Engineer: This site mixes aromatic and aliphatic side chains with charged ones, so a binder has to cover an oily surface without burying an unpaired charge. The target is a hemerythrin-like metal-binding protein from Turneriella parva, possibly one domain of it, and the binder is a helical miniprotein of 75 residues.

Target: MEMPEWRSEYSVGVPEIDAQHQHLFALAATLAESVRSSSGQANLKAVLDELVCYANEHFAFEEVIMEKINYEHLMYHQKMHEFMRTRINLLSAQLDKGLLTENELAEFMETWLTEHIIMEDMRYIAAVAKQETGKGKP

Starting binder: SKEELRAEVRRLLKENPKKLGAILDDLIDKIKSGEASKAEIDKAFDSGMEVLRVVIEQKGPLSKPQREVVALIMN

Backbone model:
Amino acid sequence: MEMPEWRSEYSVGVPEIDAQHQHLFALAATLAESVRSSSGQANLKAVLDELVCYANEHFAFEEVIMEKINYEHLMYHQKMHEFMRTRINLLSAQLDKGLLTENELAEFMETWLTEHIIMEDMRYIAAVAKQETGKGKP
Amino acid sequence: SKEELRAEVRRLLKENPKKLGAILDDLIDKIKSGEASKAEIDKAFDSGMEVLRVVIEQKGPLSKPQREVVALIMN
């Protein structure tokens, strides 16, 4: 079974963001391990809650950076974060009701992280790099 | 599949954004009424995410029908 794993190509070149992404992958790996070991839904739910809490802090941190550099697509990226947040809340509720399998949750979380990092975060980080390079040297 | 849905969303946004808007509006109505299936919820979120990705990638102005789809998603 595939486990979420941090890879060096996921690095965006900003140490604090990379550290936050690494922590998110660690939480996702703990979630997937809970599914694999069949340790019970209560343990799975606790790991999911921790992941959601940390993800919300991470999203807020990214939005501050995007606002600071006046990133042109900030509003669209914020909506993406809102969609991710809303969808996770729905999945958590379905898990509570027994309407979601543990495997479905684990597969969603892997995609959720890798797509966010690879497809979305790299875009705004590229904008940060351009702006800091140009503005840092008058 | 997810990849097929993404390709269809991109095609419709380019070729027939009013149709995409009608599909999304219907899915959103079902979600708000509590009548949406899990598959319909997944389709709505995956489609909305893809619209946002296209908008961010777009290098030209959006047409009026395309802006209406974006407004629906942003609401």

Analyst: The structures and outcomes are all computed predictions about the interface, not measurements. Each mutant is compared with the incumbent, the best design so far. Initially, the binder's third helix lies across the target's Tyr76, Met80 and Phe83, with its fourth helix alongside.

Engineer: Take F45M, M49V, L52M and R53I, all in helix 3. The old side chains cover the target's Tyr76, Lys79, Met80, Phe83, Thr86, Arg87, Leu90 and Met119, and binder Arg53 pairs with target Glu115 and Glu120. Would this mutant beat the incumbent?

Analyst: Probably not; it is predicted to fall far short, with no reliable placement on the target. Reshaping the oily face while removing salt bridges may be too much, but no single substitution can be blamed.

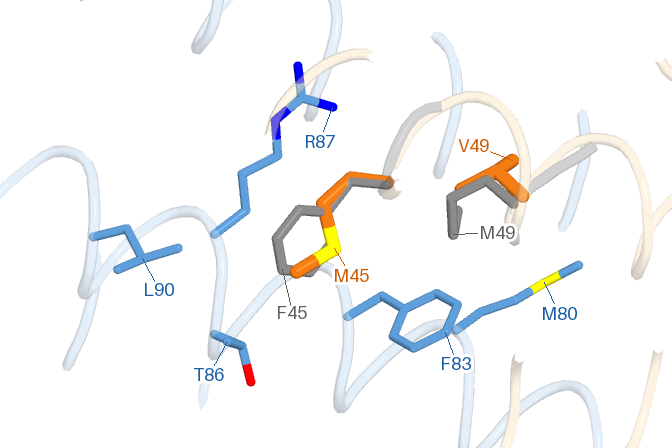
F45M and M49V overlaid on the earlier pose near target Met80, Phe83 and Arg87, with old side chains gray, new ones orange and target residues blue. Each close-up shows one of several predicted models, with close polar atoms joined by dashes; the text counts only contacts that most of the models share.

Engineer: Binder Ile73, in helix 4, rests on the target's Phe83. What happens with I73L?

Analyst: Predicted binding gets much weaker, and the complex has no dependable arrangement. The contacts don't explain such a response to a shifted methyl group.

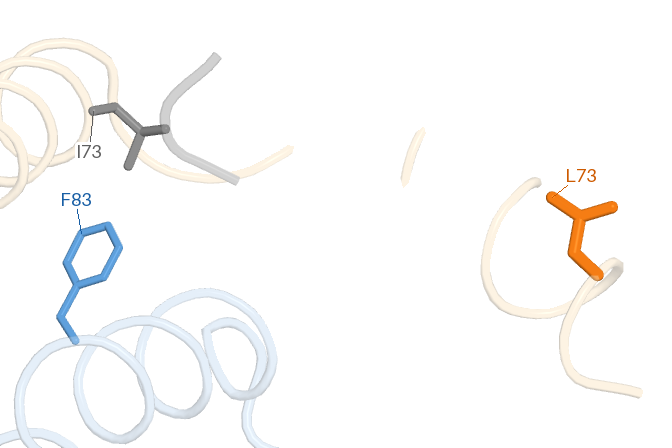
I73L overlaid on the earlier pose, beside target Phe83.

Engineer: Next come A22K, D29K, I56Q and N75S. Binder Ala22 and Asp29, in helix 2, make no lasting contact, and Asn75 at the tail grazes target Lys79. Ile56 in helix 3 lies against target His73, Tyr76 and Met80. Does this set reduce binding?

Analyst: No, it increases predicted binding, and all four carry forward. Binder Gln56 touches target His73, Tyr76 and Arg123 and forms a backbone hydrogen bond with His73. The new lysines stay clear, and Ser75 still only grazes. Elsewhere, binder Ile31 reaches target Leu90, and binder Ala36 makes a backbone hydrogen bond with target Gln94. Glutamine may suit this partly polar edge, but the credit belongs to the set.

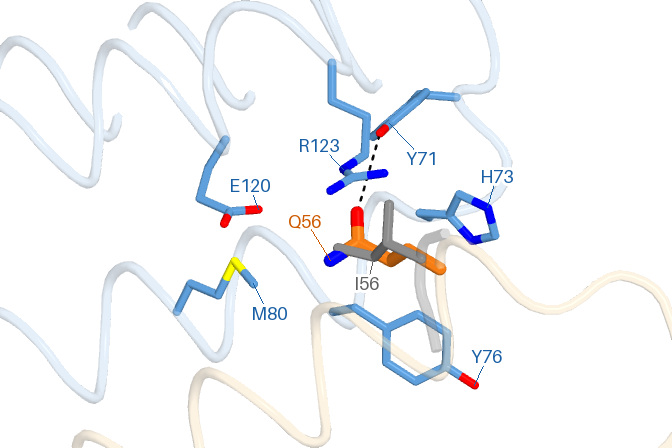
I56Q with target His73, Tyr76, Met80 and Arg123.

Engineer: Binder Val55, in helix 3, touches the target's Tyr76. Would V55F outdo the new incumbent?

Analyst: Probably not; its expected binding is weaker. The ring meets the same tyrosine and finds no other partner, so the added bulk seems to buy nothing.

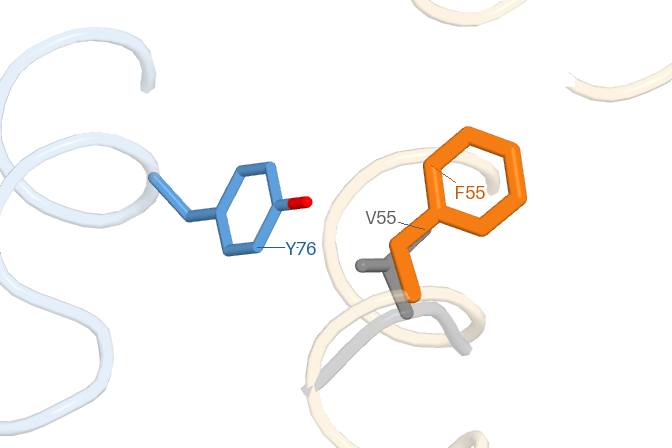
V55F beside target Tyr76.

Engineer: Back at binder Ile73, on target Phe83, what does I73K do?

Analyst: Modelled binding drops sharply, with no trustworthy pose. A charged side chain is plausibly a poor replacement beside that aromatic ring.

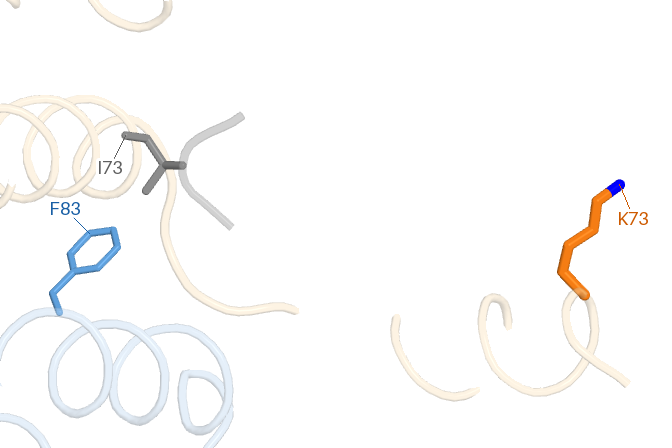
I73K overlaid on the earlier pose, next to target Phe83.

Engineer: Consider I41R, Q56N, E57Q and I73V. In helix 3, binder Ile41 touches target Leu90, Gln56 meets target His73, Tyr76 and Arg123, and Glu57 pairs with that arginine. Binder Ile73 contacts target Phe83. Do these lower binding?

Analyst: Yes, greatly, in the prediction. Binder Arg41 has no stable partner, and Gln57 touches target Arg123 without a salt bridge. Binder Asn56 hydrogen-bonds to target Glu120, while Val73 stays on target Phe83. Binder Lys2 also loses a salt bridge with target Glu115. Lost charge pairs and less cover for target Leu90 could both contribute.

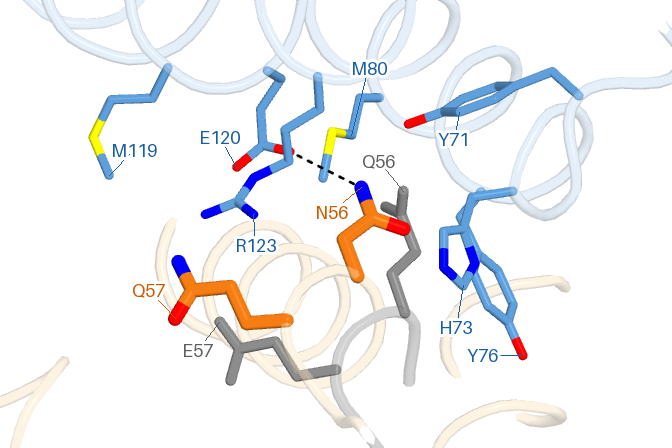
Q56N and E57Q with target His73, Tyr76, Glu120 and Arg123.

Engineer: Binder Leu52, in helix 3, sits among target Tyr76, Lys79, Met80 and Phe83. If L52Q were built, would it beat the incumbent?

Analyst: Probably not; it is computed to be far worse, and its position on the target becomes uncertain. Burying an amide in that largely oily hollow probably costs hydrogen bonds to water without replacing them.

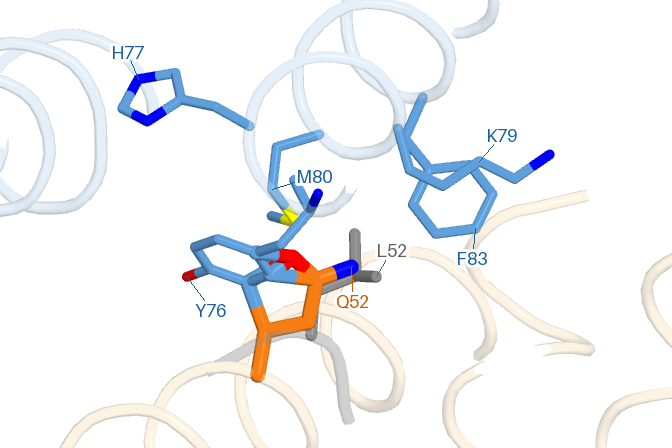
L52Q with target Tyr76, Lys79, Met80 and Phe83.

Engineer: Binder Ile73 still leans on target Phe83. What happens with I73L in the current incumbent?

Analyst: Predicted binding improves, and Leu73 is kept. It contacts the same ring, while binder Leu52 loses touch with target Tyr76. Those contacts don't explain the gain. This substitution fares badly in the starting design, so its effect may depend on the surrounding sequence, or the prediction may be fragile here.

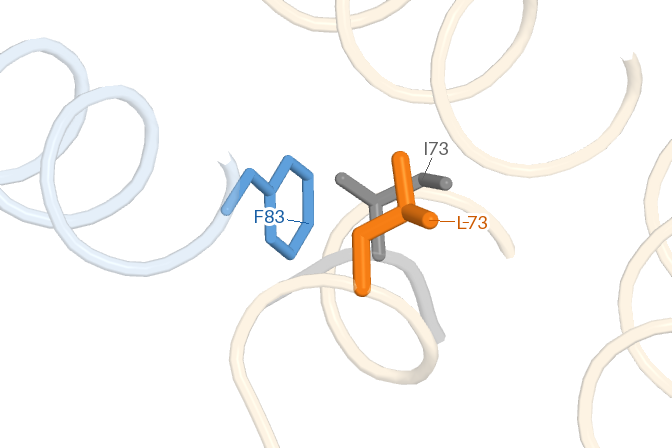
I73L beside target Phe83.

Engineer: Binder Gln56 now touches target His73 and Tyr76, with a backbone hydrogen bond to the histidine. Does Q56F reduce binding?

Analyst: Yes, predicted binding falls a long way. The ring contacts target His73, Tyr76, Met80 and Arg123, but the hydrogen bond is gone. Despite touching more, a rigid aromatic group may fit this edge poorly.

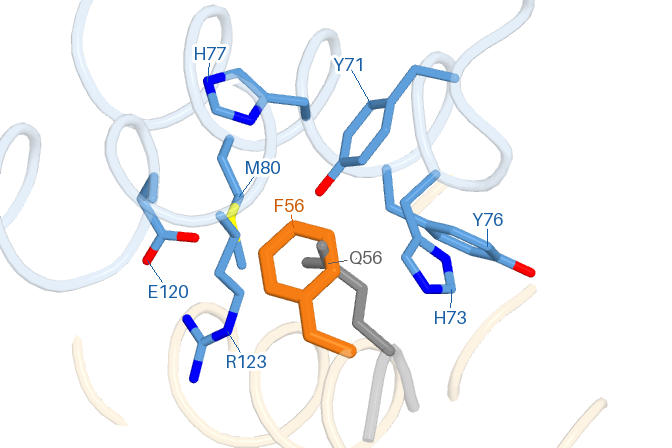
Q56F with target His73, Tyr76, Met80 and Arg123.

Engineer: Binder Val70, in helix 4, just brushes target Tyr76. Would V70E come out ahead?

Analyst: Probably not; it is predicted to trail badly. The binder adopts another pose, where Glu70 has no consistent partner. A carboxylate may be unwelcome beside the original oily contact surface.

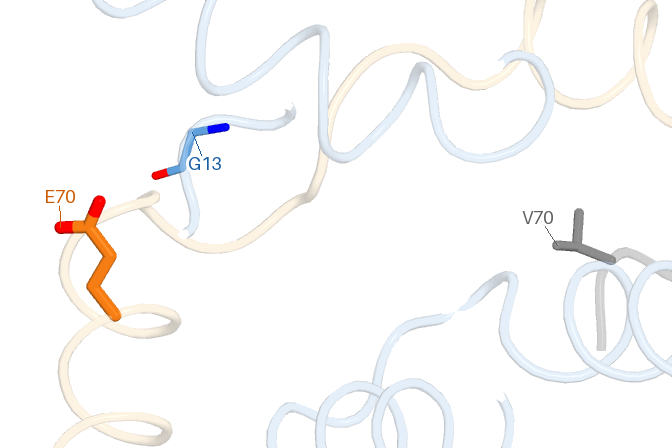
V70E near target Gly13, with the old binder overlaid on the new pose.

Engineer: Binder Met74, in helix 4, lies against target Met75, Tyr76 and Lys79, with a backbone hydrogen bond to the lysine. What happens with M74D?

Analyst: Expected binding gets much weaker. Binder Asp74 hardly reaches target Lys79 and forms no salt bridge. Binder Arg53 and Gln56 gain polar contacts with target Glu115 and Glu120, respectively, but these apparently cannot replace methionine's long nonpolar side chain.

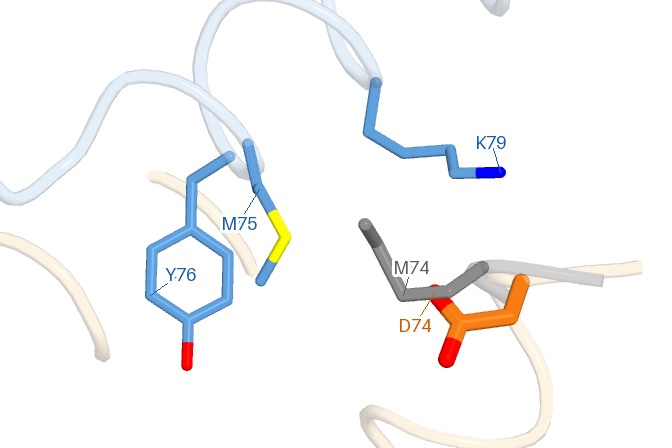
M74D with target Met75, Tyr76 and Lys79.

Engineer: Binder Leu73 contacts target Phe83. Does L73V weaken binding?

Analyst: Yes, by a large predicted margin. Valine still touches the ring, and binder Leu52 regains target Tyr76, so the contacts offer little explanation. The shorter side chain may fill the space less well.

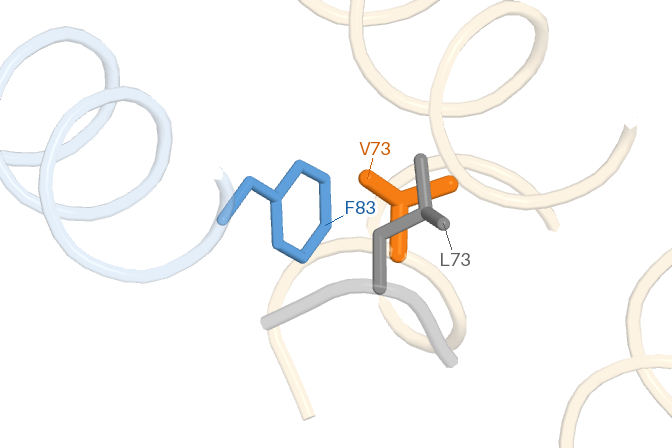
L73V beside target Phe83.

Engineer: Binder Gly34 is in a loop, with no persistent target contact. Would G34Y surpass the incumbent?

Analyst: Probably not; the prediction is far poorer and gives no credible pose. Glycine permits backbone angles that tyrosine disfavors, so the loop may need it to turn.

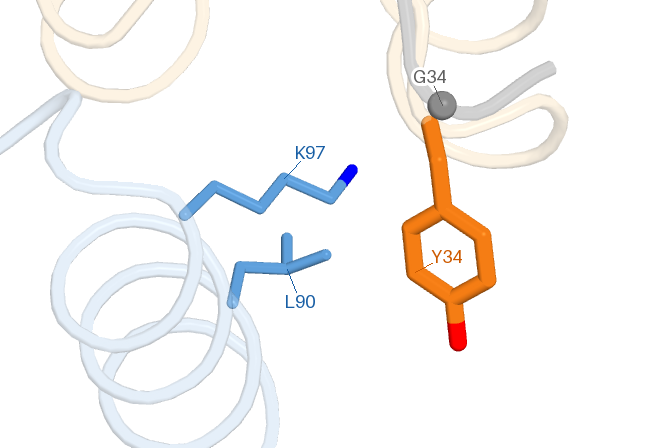
G34Y overlaid on the earlier pose, near target Leu90 and Lys97.

Engineer: Binder Leu52 currently meets target Lys79, Met80 and Phe83. What does L52F do to binding?

Analyst: It gets weaker in the model. The ring keeps those partners and adds target Tyr76, while binder Gln56 loses its backbone hydrogen bond to target His73. Taken with the glutamine result, this suggests the hollow prefers a nonpolar group of leucine's size.

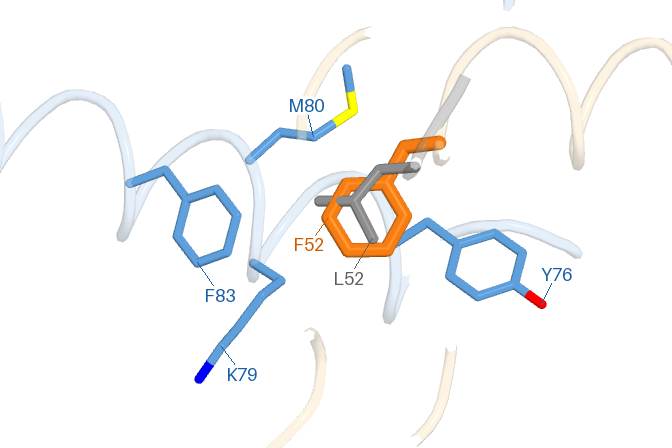
L52F with target Tyr76, Lys79, Met80 and Phe83.

Engineer: Binder Phe45, in helix 3, covers target Phe83, Thr86, Arg87 and Leu90. Does F45L reduce binding?

Analyst: No, predicted binding increases, and this mutant becomes the incumbent. Leucine keeps those partners except Leu90. Binder Leu52 and Val70 now rest on target Tyr76, and binder Lys2 hydrogen-bonds to target Thr111. Some contacts disappear, including binder Ile31 with target Leu90 and binder Gln56's backbone bond to target His73. The smaller side chain may let the helices settle more snugly.

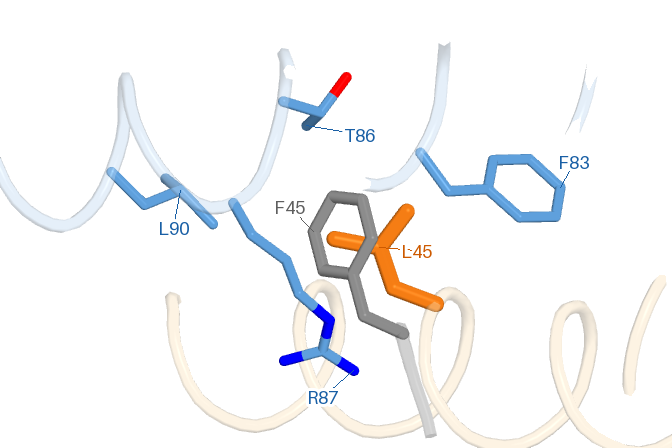
F45L with target Phe83, Thr86, Arg87 and Leu90.

Engineer: Binder Arg53, in helix 3, lies against target Met119 and Glu120 and forms a salt bridge with the glutamate. Would R53Y bind better?

Analyst: Probably not; it is expected to bind far less well. Tyrosine touches target Met80 and Glu120 but cannot supply the charge pair, and binder Gln56 loses a hydrogen bond to target Arg123. This acidic spot seems to want a positive partner.

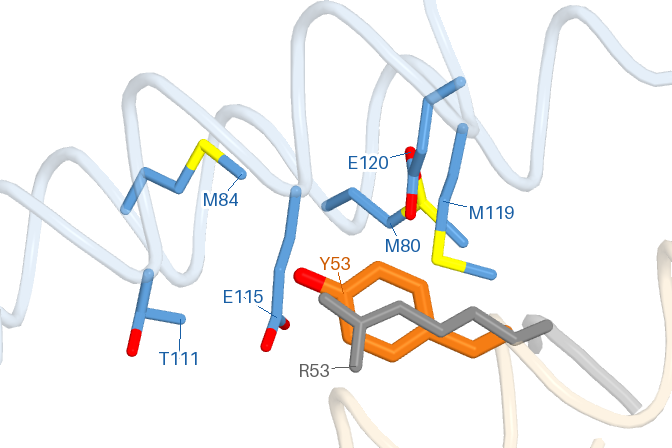
R53Y with target Met80, Glu115, Met119 and Glu120.

Engineer: In this incumbent, binder Leu73 only skims target Lys79. What happens with L73E?

Analyst: Computed binding is much weaker. The glutamate forms a salt bridge with target Lys68, but in a different pose. Since lysine also fares badly here, either charge may unsettle the original arrangement.

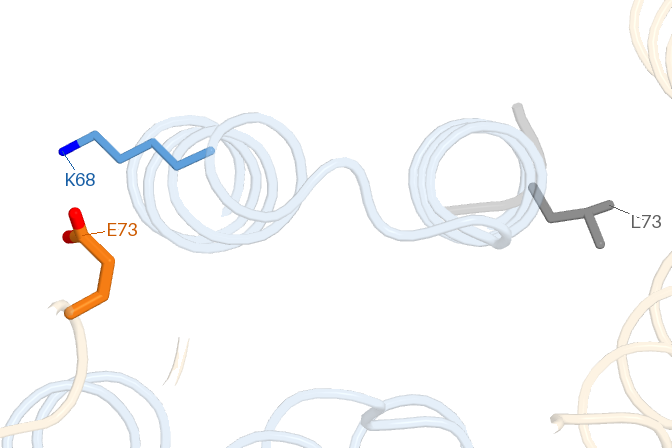
L73E beside target Lys68, with the old binder overlaid on the new pose.

Engineer: Binder Met49, in helix 3, lies on target Met80 and Phe83. Does M49R cut binding?

Analyst: Yes, steeply, according to the prediction, and no convincing complex emerges. Arginine probably puts a charge where the target offers mostly oily surface.

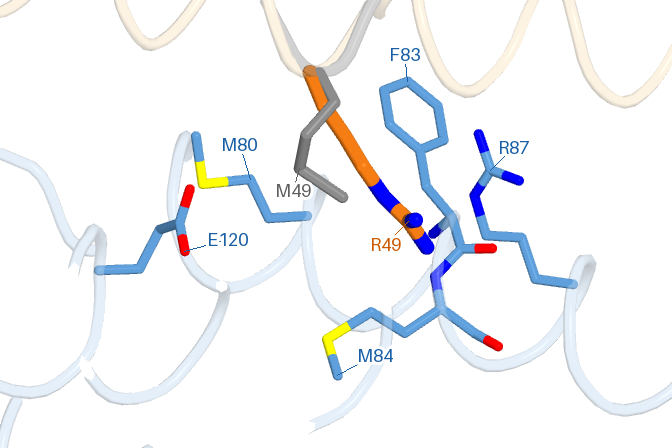
M49R overlaid on the earlier pose, near target Met80, Phe83 and Glu120.

Engineer: Which design is best overall?

Analyst: The one carrying A22K, D29K, F45L, I56Q, I73L and N75S. It is predicted to bind far better than the start, with a confidently modelled interface.

Final binder: SKEELRAEVRRLLKENPKKLGKILDDLIKKIKSGEASKAEIDKALDSGMEVLRVVQEQKGPLSKPQREVVALLMS

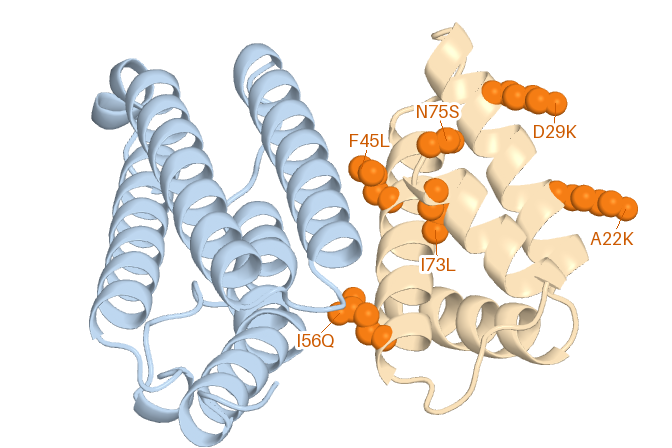
The whole final complex, with the target pale blue, the binder pale orange and side chains that differ from the start as orange spheres.

Engineer: So what does this target want from a binder?

Analyst: The predictions favor moderately sized nonpolar side chains over its Tyr76, Met80 and Phe83 patch. Binder Leu45, Met49, Leu52 and Val55 supply them from helix 3, with Val70 and Met74 from helix 4 and Ile41 covering target Leu90. Leucine is preferred at binder position 73 in the improved sequence, although its direct contact is slight.

Around that patch, the favored design matches charges: binder Arg6 with target Glu115, binder Asp46 with target Arg87, binder Arg53 with target Glu120, and binder Glu57 with target Arg123. Of these, only Arg53 is changed on its own. Binder Gln56 suits the polar edge, and Gly34 is best left in its loop.

The predictions argue against aromatic rings at binder positions 52, 53, 55 and 56, charges at 49, 70, 73 and 74, a polar group at 52, and shortening 73 to valine. They favor a close fit in the oily center and paired charges around it, even when a larger side chain would touch more of the target.